# Mutations in a minibinder against an archaeal exosome protein

The site on this exosome protein from a Candidatus Bathyarchaeota archaeon poses a mixed chemical problem. Its strands display arginines and histidines beside aromatic and aliphatic side chains, so a binder must cover nonpolar surface while accommodating charged and polar groups. The starting design, a 63-residue minibinder, approaches mainly through its first two helices.

Target sequence: MISYVEIRAFAHATEDVDKVVQAVKNLLPQQASEELVFKKTSLKGHHGNPIVLVETKIQGKTMIKAFVERLSSGLSTLDREFLSRNFEQHVRKGSLYLRFDKQSAFMGELRFGSADPLHLRVGFKTGKREEMMKILRELGVLS

Starting binder sequence: QKKRKYTPYDWWPMEDKILEILQNPEKYSKRSLSRAQYYLDKLANGEADPESMDEFVKEEEAQ

All structures and effects described here come from computation, not laboratory measurement. Mutations are always in the binder, and each variant is built on and compared with the current lead, initially the starting design.

## E15A/L22S/L40N/D41T

Binder E15 pairs with target R8 and hydrogen-bonds to target H119, while L22 grazes target L43. Binder L40 rests against target F10, L43 and I51, and D41 hydrogen-bonds to target N49 and the H46 backbone.

The modelled interface is essentially unchanged, and the lead stays. A15 loses the salt bridge, N40 trades some nonpolar contact for a hydrogen bond to the target K44 backbone, and T41 keeps only the H46 bond. The contacts do not explain why these losses are tolerated.

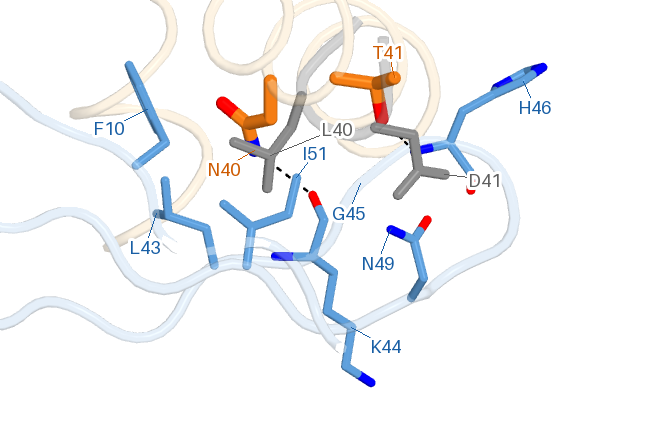
L40N/D41T near target F10, L43, K44 and H46, with old side chains gray, new ones orange and target residues blue. Dashes in these pictures mark polar contacts in a single prediction; only those that persist from model to model count as bonds in the text.

## Q37Y

Binder Q37, in helix 2, hydrogen-bonds to the target K44 backbone and lies against G45 and H46. The tyrosine variant is less likely to bind, by the model, and is dropped. Y37 touches only target H46, and binder D41 loses its bond to that residue's backbone. The ring probably fits this stretch less well than a flexible amide.

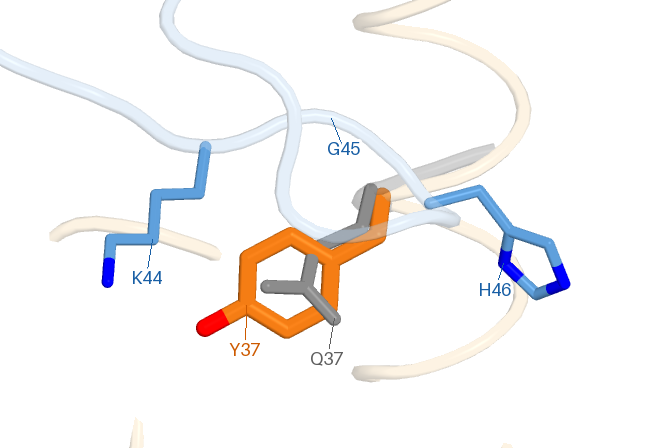
Q37Y beside target K44, G45 and H46.

## P50Y

Binder P50, in helix 3, has no stable contact with the target. Tyrosine makes no appreciable difference to the prediction and is not kept. Y50 hydrogen-bonds to target R99, but binder P8 loses contact with that arginine, perhaps cancelling the gain.

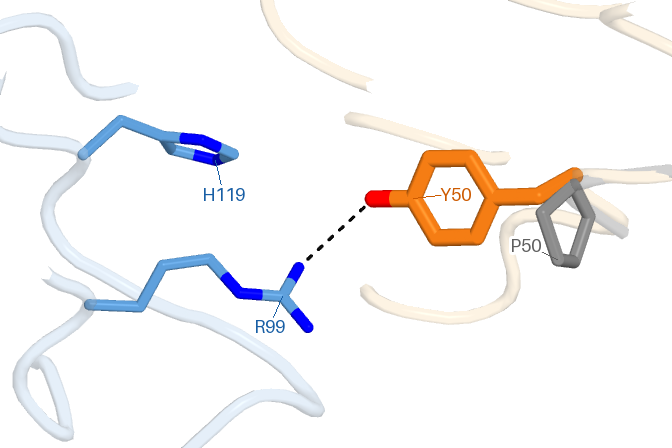
P50Y with target R99 and H119.

## L19I

Binder L19, in helix 1, touches target R8, F10 and L53. With isoleucine the modelled interface holds level, so the lead is unchanged. I19 loses R8 but still covers F10 and L53, suggesting that either aliphatic shape suffices.

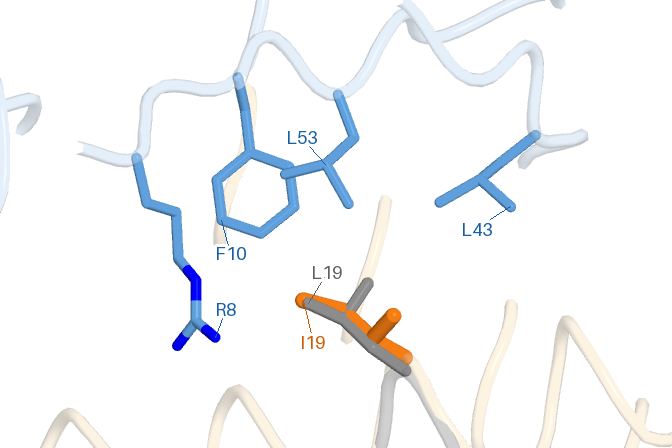
L19I near target R8, F10 and L53.

## E15D/D16Q/L22I/L40F

Binder E15 and D16 both form salt bridges with target R8. Binder L22 is peripheral, and L40 occupies the patch of target F10, L43 and I51.

The modelled interface deteriorates sharply, and the variant is discarded. F40 extends to target K44 and G45, but D15 and Q16 hardly reach R8. Losing both salt bridges is a plausible cause, as is the bulk of F40; the effects cannot be separated.

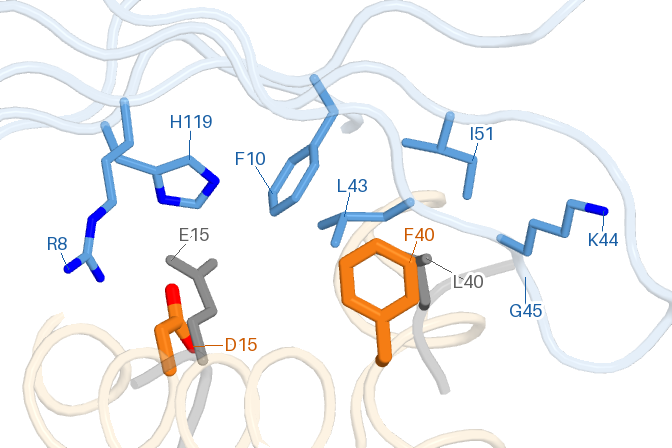
L40F/E15D with target R8, F10, L43 and I51.

## Y9E

Binder Y9, in helix 1, lies along target Q89, H90, V91, R92 and Y97. By the model, the glutamate variant is about as likely to bind, and it is not adopted. E9 keeps these neighbours and adds a backbone hydrogen bond to Q89, so a ring appears dispensable here.

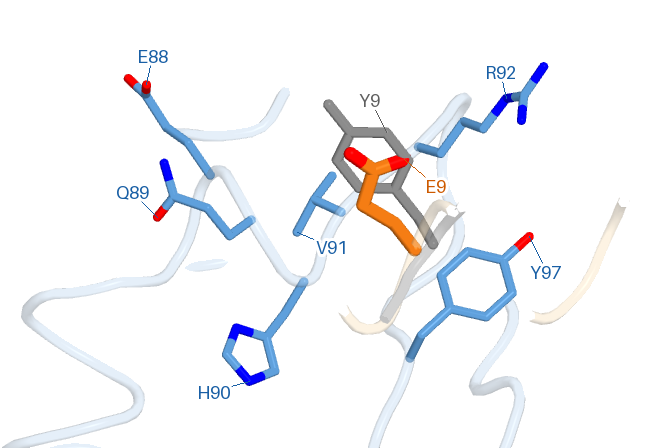
Y9E beside target Q89, H90, R92 and Y97.

## N45L

Binder N45, in helix 2, only brushes target H12. Leucine improves the modelled interface, and this variant becomes the current lead. L45 settles against the histidine ring. The benefit may come from that contact or from leucine's greater preference for helices.

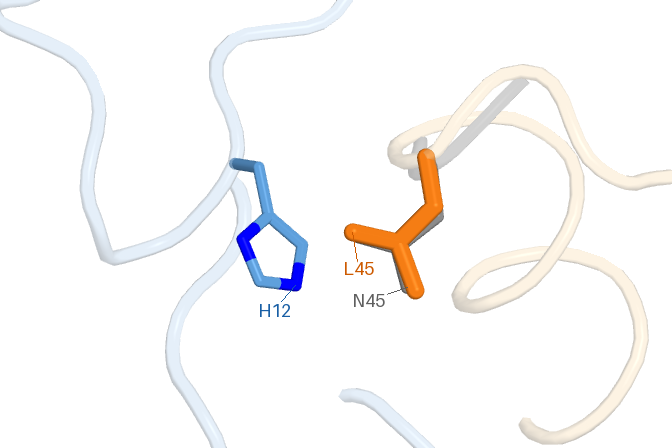
N45L next to target H12.

## L22A/L45E

In the current lead, binder L22 makes no lasting target contact and L45 leans on target H12. The double mutation leaves the prediction much as it was and is not retained. A22 stays off the target, and E45 largely withdraws from H12. Since glutamate also suits helices better than asparagine, helix stability may matter more here than the ring contact.

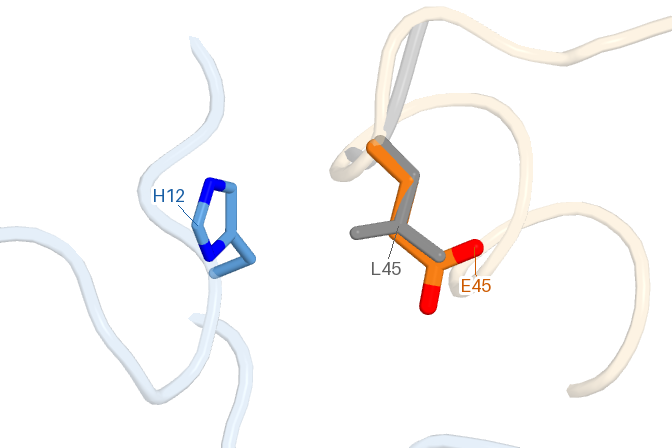
L45E next to target H12.

## L19R/D41E

Binder L19 covers target F10 and L53, while D41 touches target G45 and hydrogen-bonds to N49 and the H46 backbone.

The model makes this variant less likely to bind, and the lead stands. R19 gains a salt bridge to target E55 but leaves F10 and brings positive charge close to R8. E41 exchanges the bond to target N49 for one to H47. Repulsion from R8 is a likely cost, although neither mutation is tested alone.

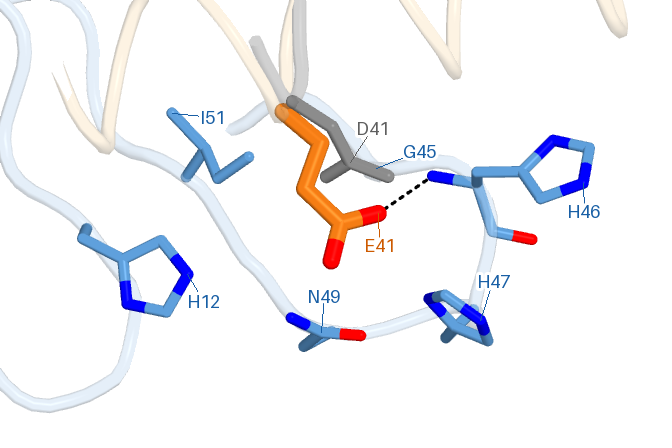
D41E among target H46, H47, N49 and I51.

## L40Y/A44H

Binder L40 contacts target F10, L43 and I51, and A44, a helical turn away, sits against target H12 and I51. The pair is far less likely to bind, by the model, and is rejected. No reliable bound arrangement emerges, so new contacts cannot be assigned. The larger rings may crowd this closely fitted face.

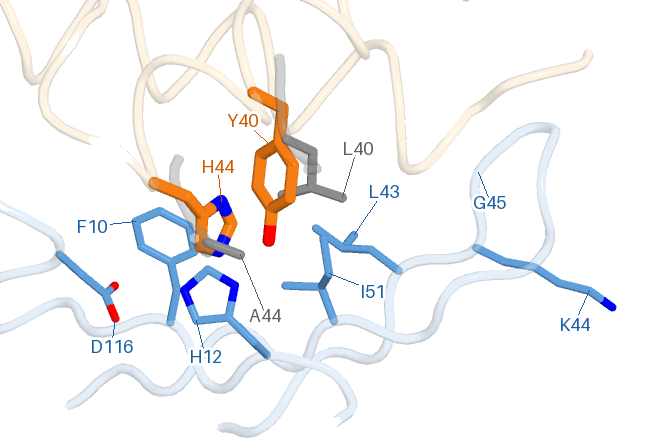
A44H/L40Y near target F10, H12, L43 and I51.

## W12N/E15Y/D16Q/D41N

Binder W12 nestles among target E6, R8, Y97, H119, L120 and R121. In this lead, binder E15 pairs with target R8 and R99, D16 pairs with R8, and D41 bonds to target H46 and N49.

The modelled interface deteriorates severely, leaving the binder's placement uncertain, and the variant is abandoned. Removing the broadly contacting tryptophan together with three carboxylates probably strips away both shape and charge complementarity, but no single mutation can be blamed.

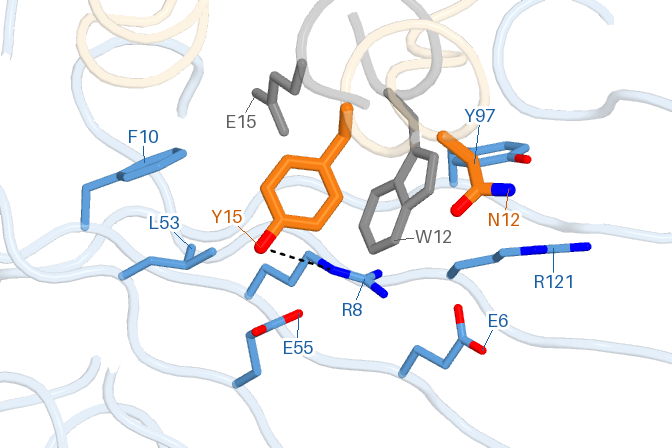
W12N/E15Y with target E6, R8, Y97 and R121.

## Y39H/D41E

Binder Y39 has no persistent target partner, whereas D41 engages target G45, H46 and N49. This variant is more likely to bind, by the model, and takes over as the current lead.

H39 remains off the interface. E41 keeps the bonds to target N49 and the H46 backbone and adds one to H12. Its longer reach may explain the gain, though H39 could contribute indirectly. The result also points toward L19R as the liability in L19R/D41E.

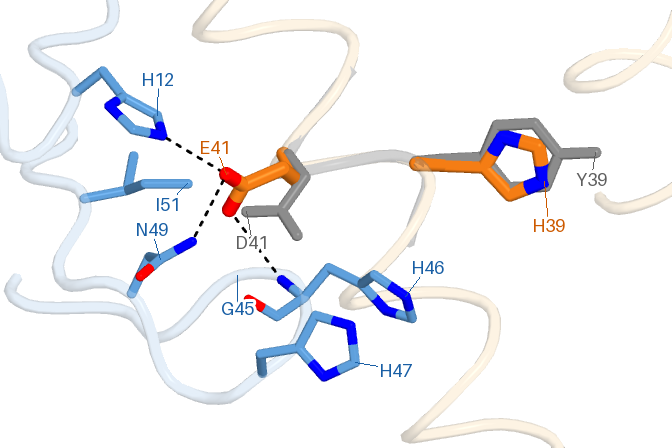
D41E/Y39H near target H12, H46 and N49.

## Y9L/L40P

Binder Y9 spans target Q89 through R92 and Y97, and L40 still covers target F10, L43 and I51. The modelled interface deteriorates greatly, so neither mutation is kept. L9 loses target R92, P40 retains only target L43, and binder E41 loses its bond to target H12. Proline, which lacks a backbone NH, probably distorts helix 2, although L9 may share the cost.

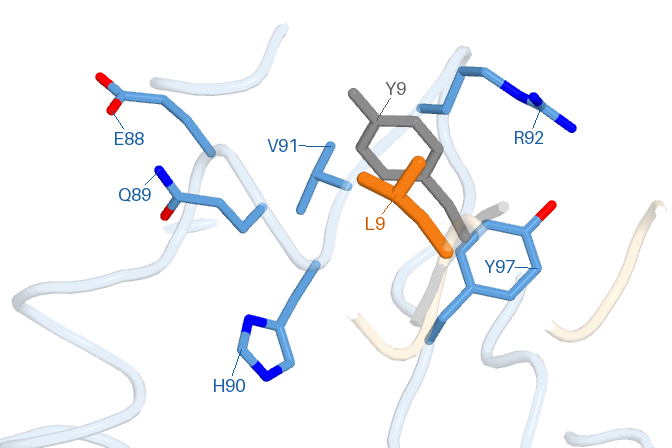
Y9L beside target Q89, H90, R92 and Y97.

## L43N

Binder L43, in helix 2, rests against target F10. With asparagine the design is less likely to bind, by the model, and the leucine stays. N43 scarcely meets F10, and binder E41 loses its hydrogen bonds to target H12 and N49. A small polar residue may therefore unsettle the helix as well as reduce nonpolar contact.

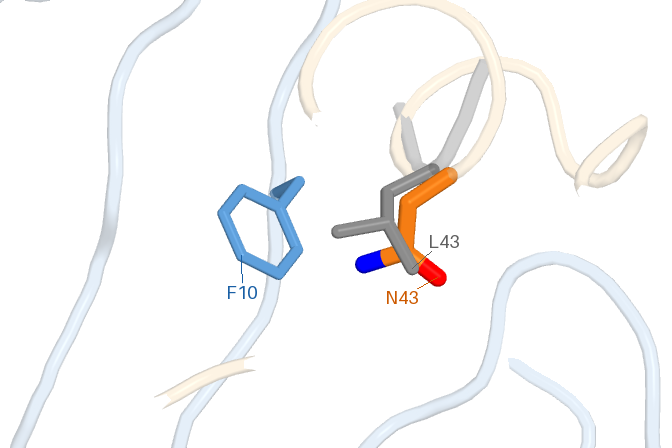
L43N near target F10.

## L33I

Binder L33, in helix 2, makes no regular contact with the target. Isoleucine has no clear effect on the modelled interface and is not carried forward. I33 is likewise out of contact, consistent with a conservative change away from the site.

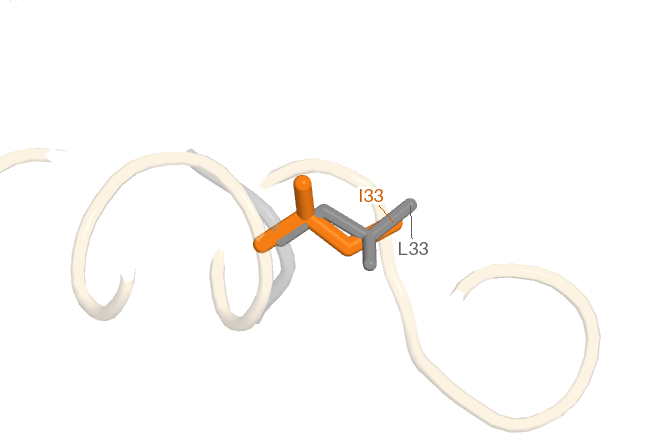
L33I, with no target residue close enough to draw.

## Y9F/W11H/P13S/E15Q

In helix 1, binder Y9 lies along target Q89 through R92 and Y97, W11 touches target R99, and P13 has no target partner. Binder E15 pairs with target R8 and R99 and hydrogen-bonds to H119.

The modelled interface improves, making this the current lead. F9 narrows its contacts to target R92 and Y97, H11 keeps R99, and S13 stays clear. Q15 gives up the salt bridges but hydrogen-bonds to target R8 and H119 and touches F10. Binder W12 gains a backbone hydrogen bond to target R8, while binder L43 loses F10. The amide's fit or the removal of a helical proline could help, but neither is isolated.

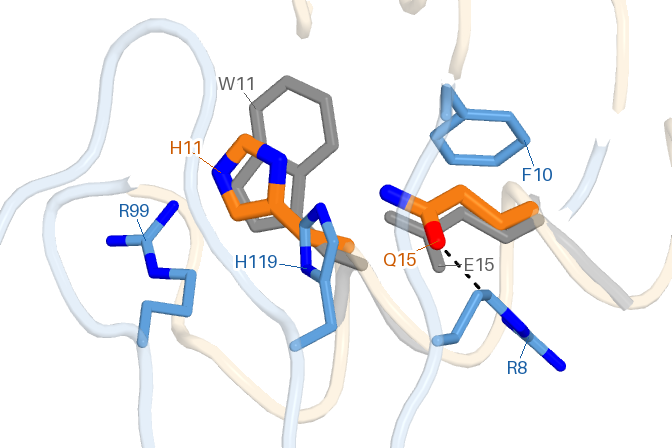
E15Q/W11H with target R8, F10, R99 and H119.

## The final design and what the target favors

The best design overall carries Y9F/W11H/P13S/E15Q/Y39H/D41E/N45L. Its interface is confidently predicted, and it is far more likely to bind, by the model, than the starting design.

Final binder sequence: QKKRKYTPFDHWSMQDKILEILQNPEKYSKRSLSRAQYHLEKLALGEADPESMDEFVKEEEAQ

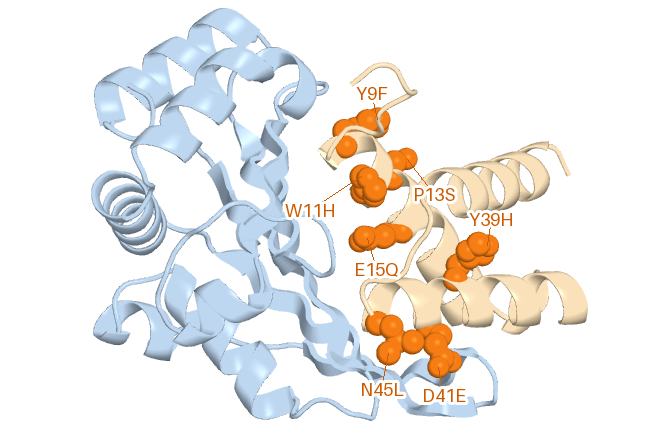
The final complex, with the target pale blue, the binder pale orange and side chains that differ from the start as orange spheres.

In helix 1, the predictions favor keeping W12 among target R8, Y97 and H119, and D16 paired with R8, although both are changed only in combinations. Position 15 needs no charge, and glutamine there can bond to target R8 and H119. Position 19 suits an aliphatic residue near target F10 and L53, while position 9 accepts varied side chains.

In helix 2, they favor glutamine at 37, leucine at 40 against target F10, L43 and I51, and glutamate at 41 reaching target H12, H46 and N49. Leucine at 43, a small residue at 44 and a helix-friendly one at 45 complete the face. The changes to avoid are tyrosine at 37 and asparagine at 43 and, on the weaker evidence of combined mutations, rings or proline at 40, bulk at 44, positive charge at 19 and loss of both acids beside target R8.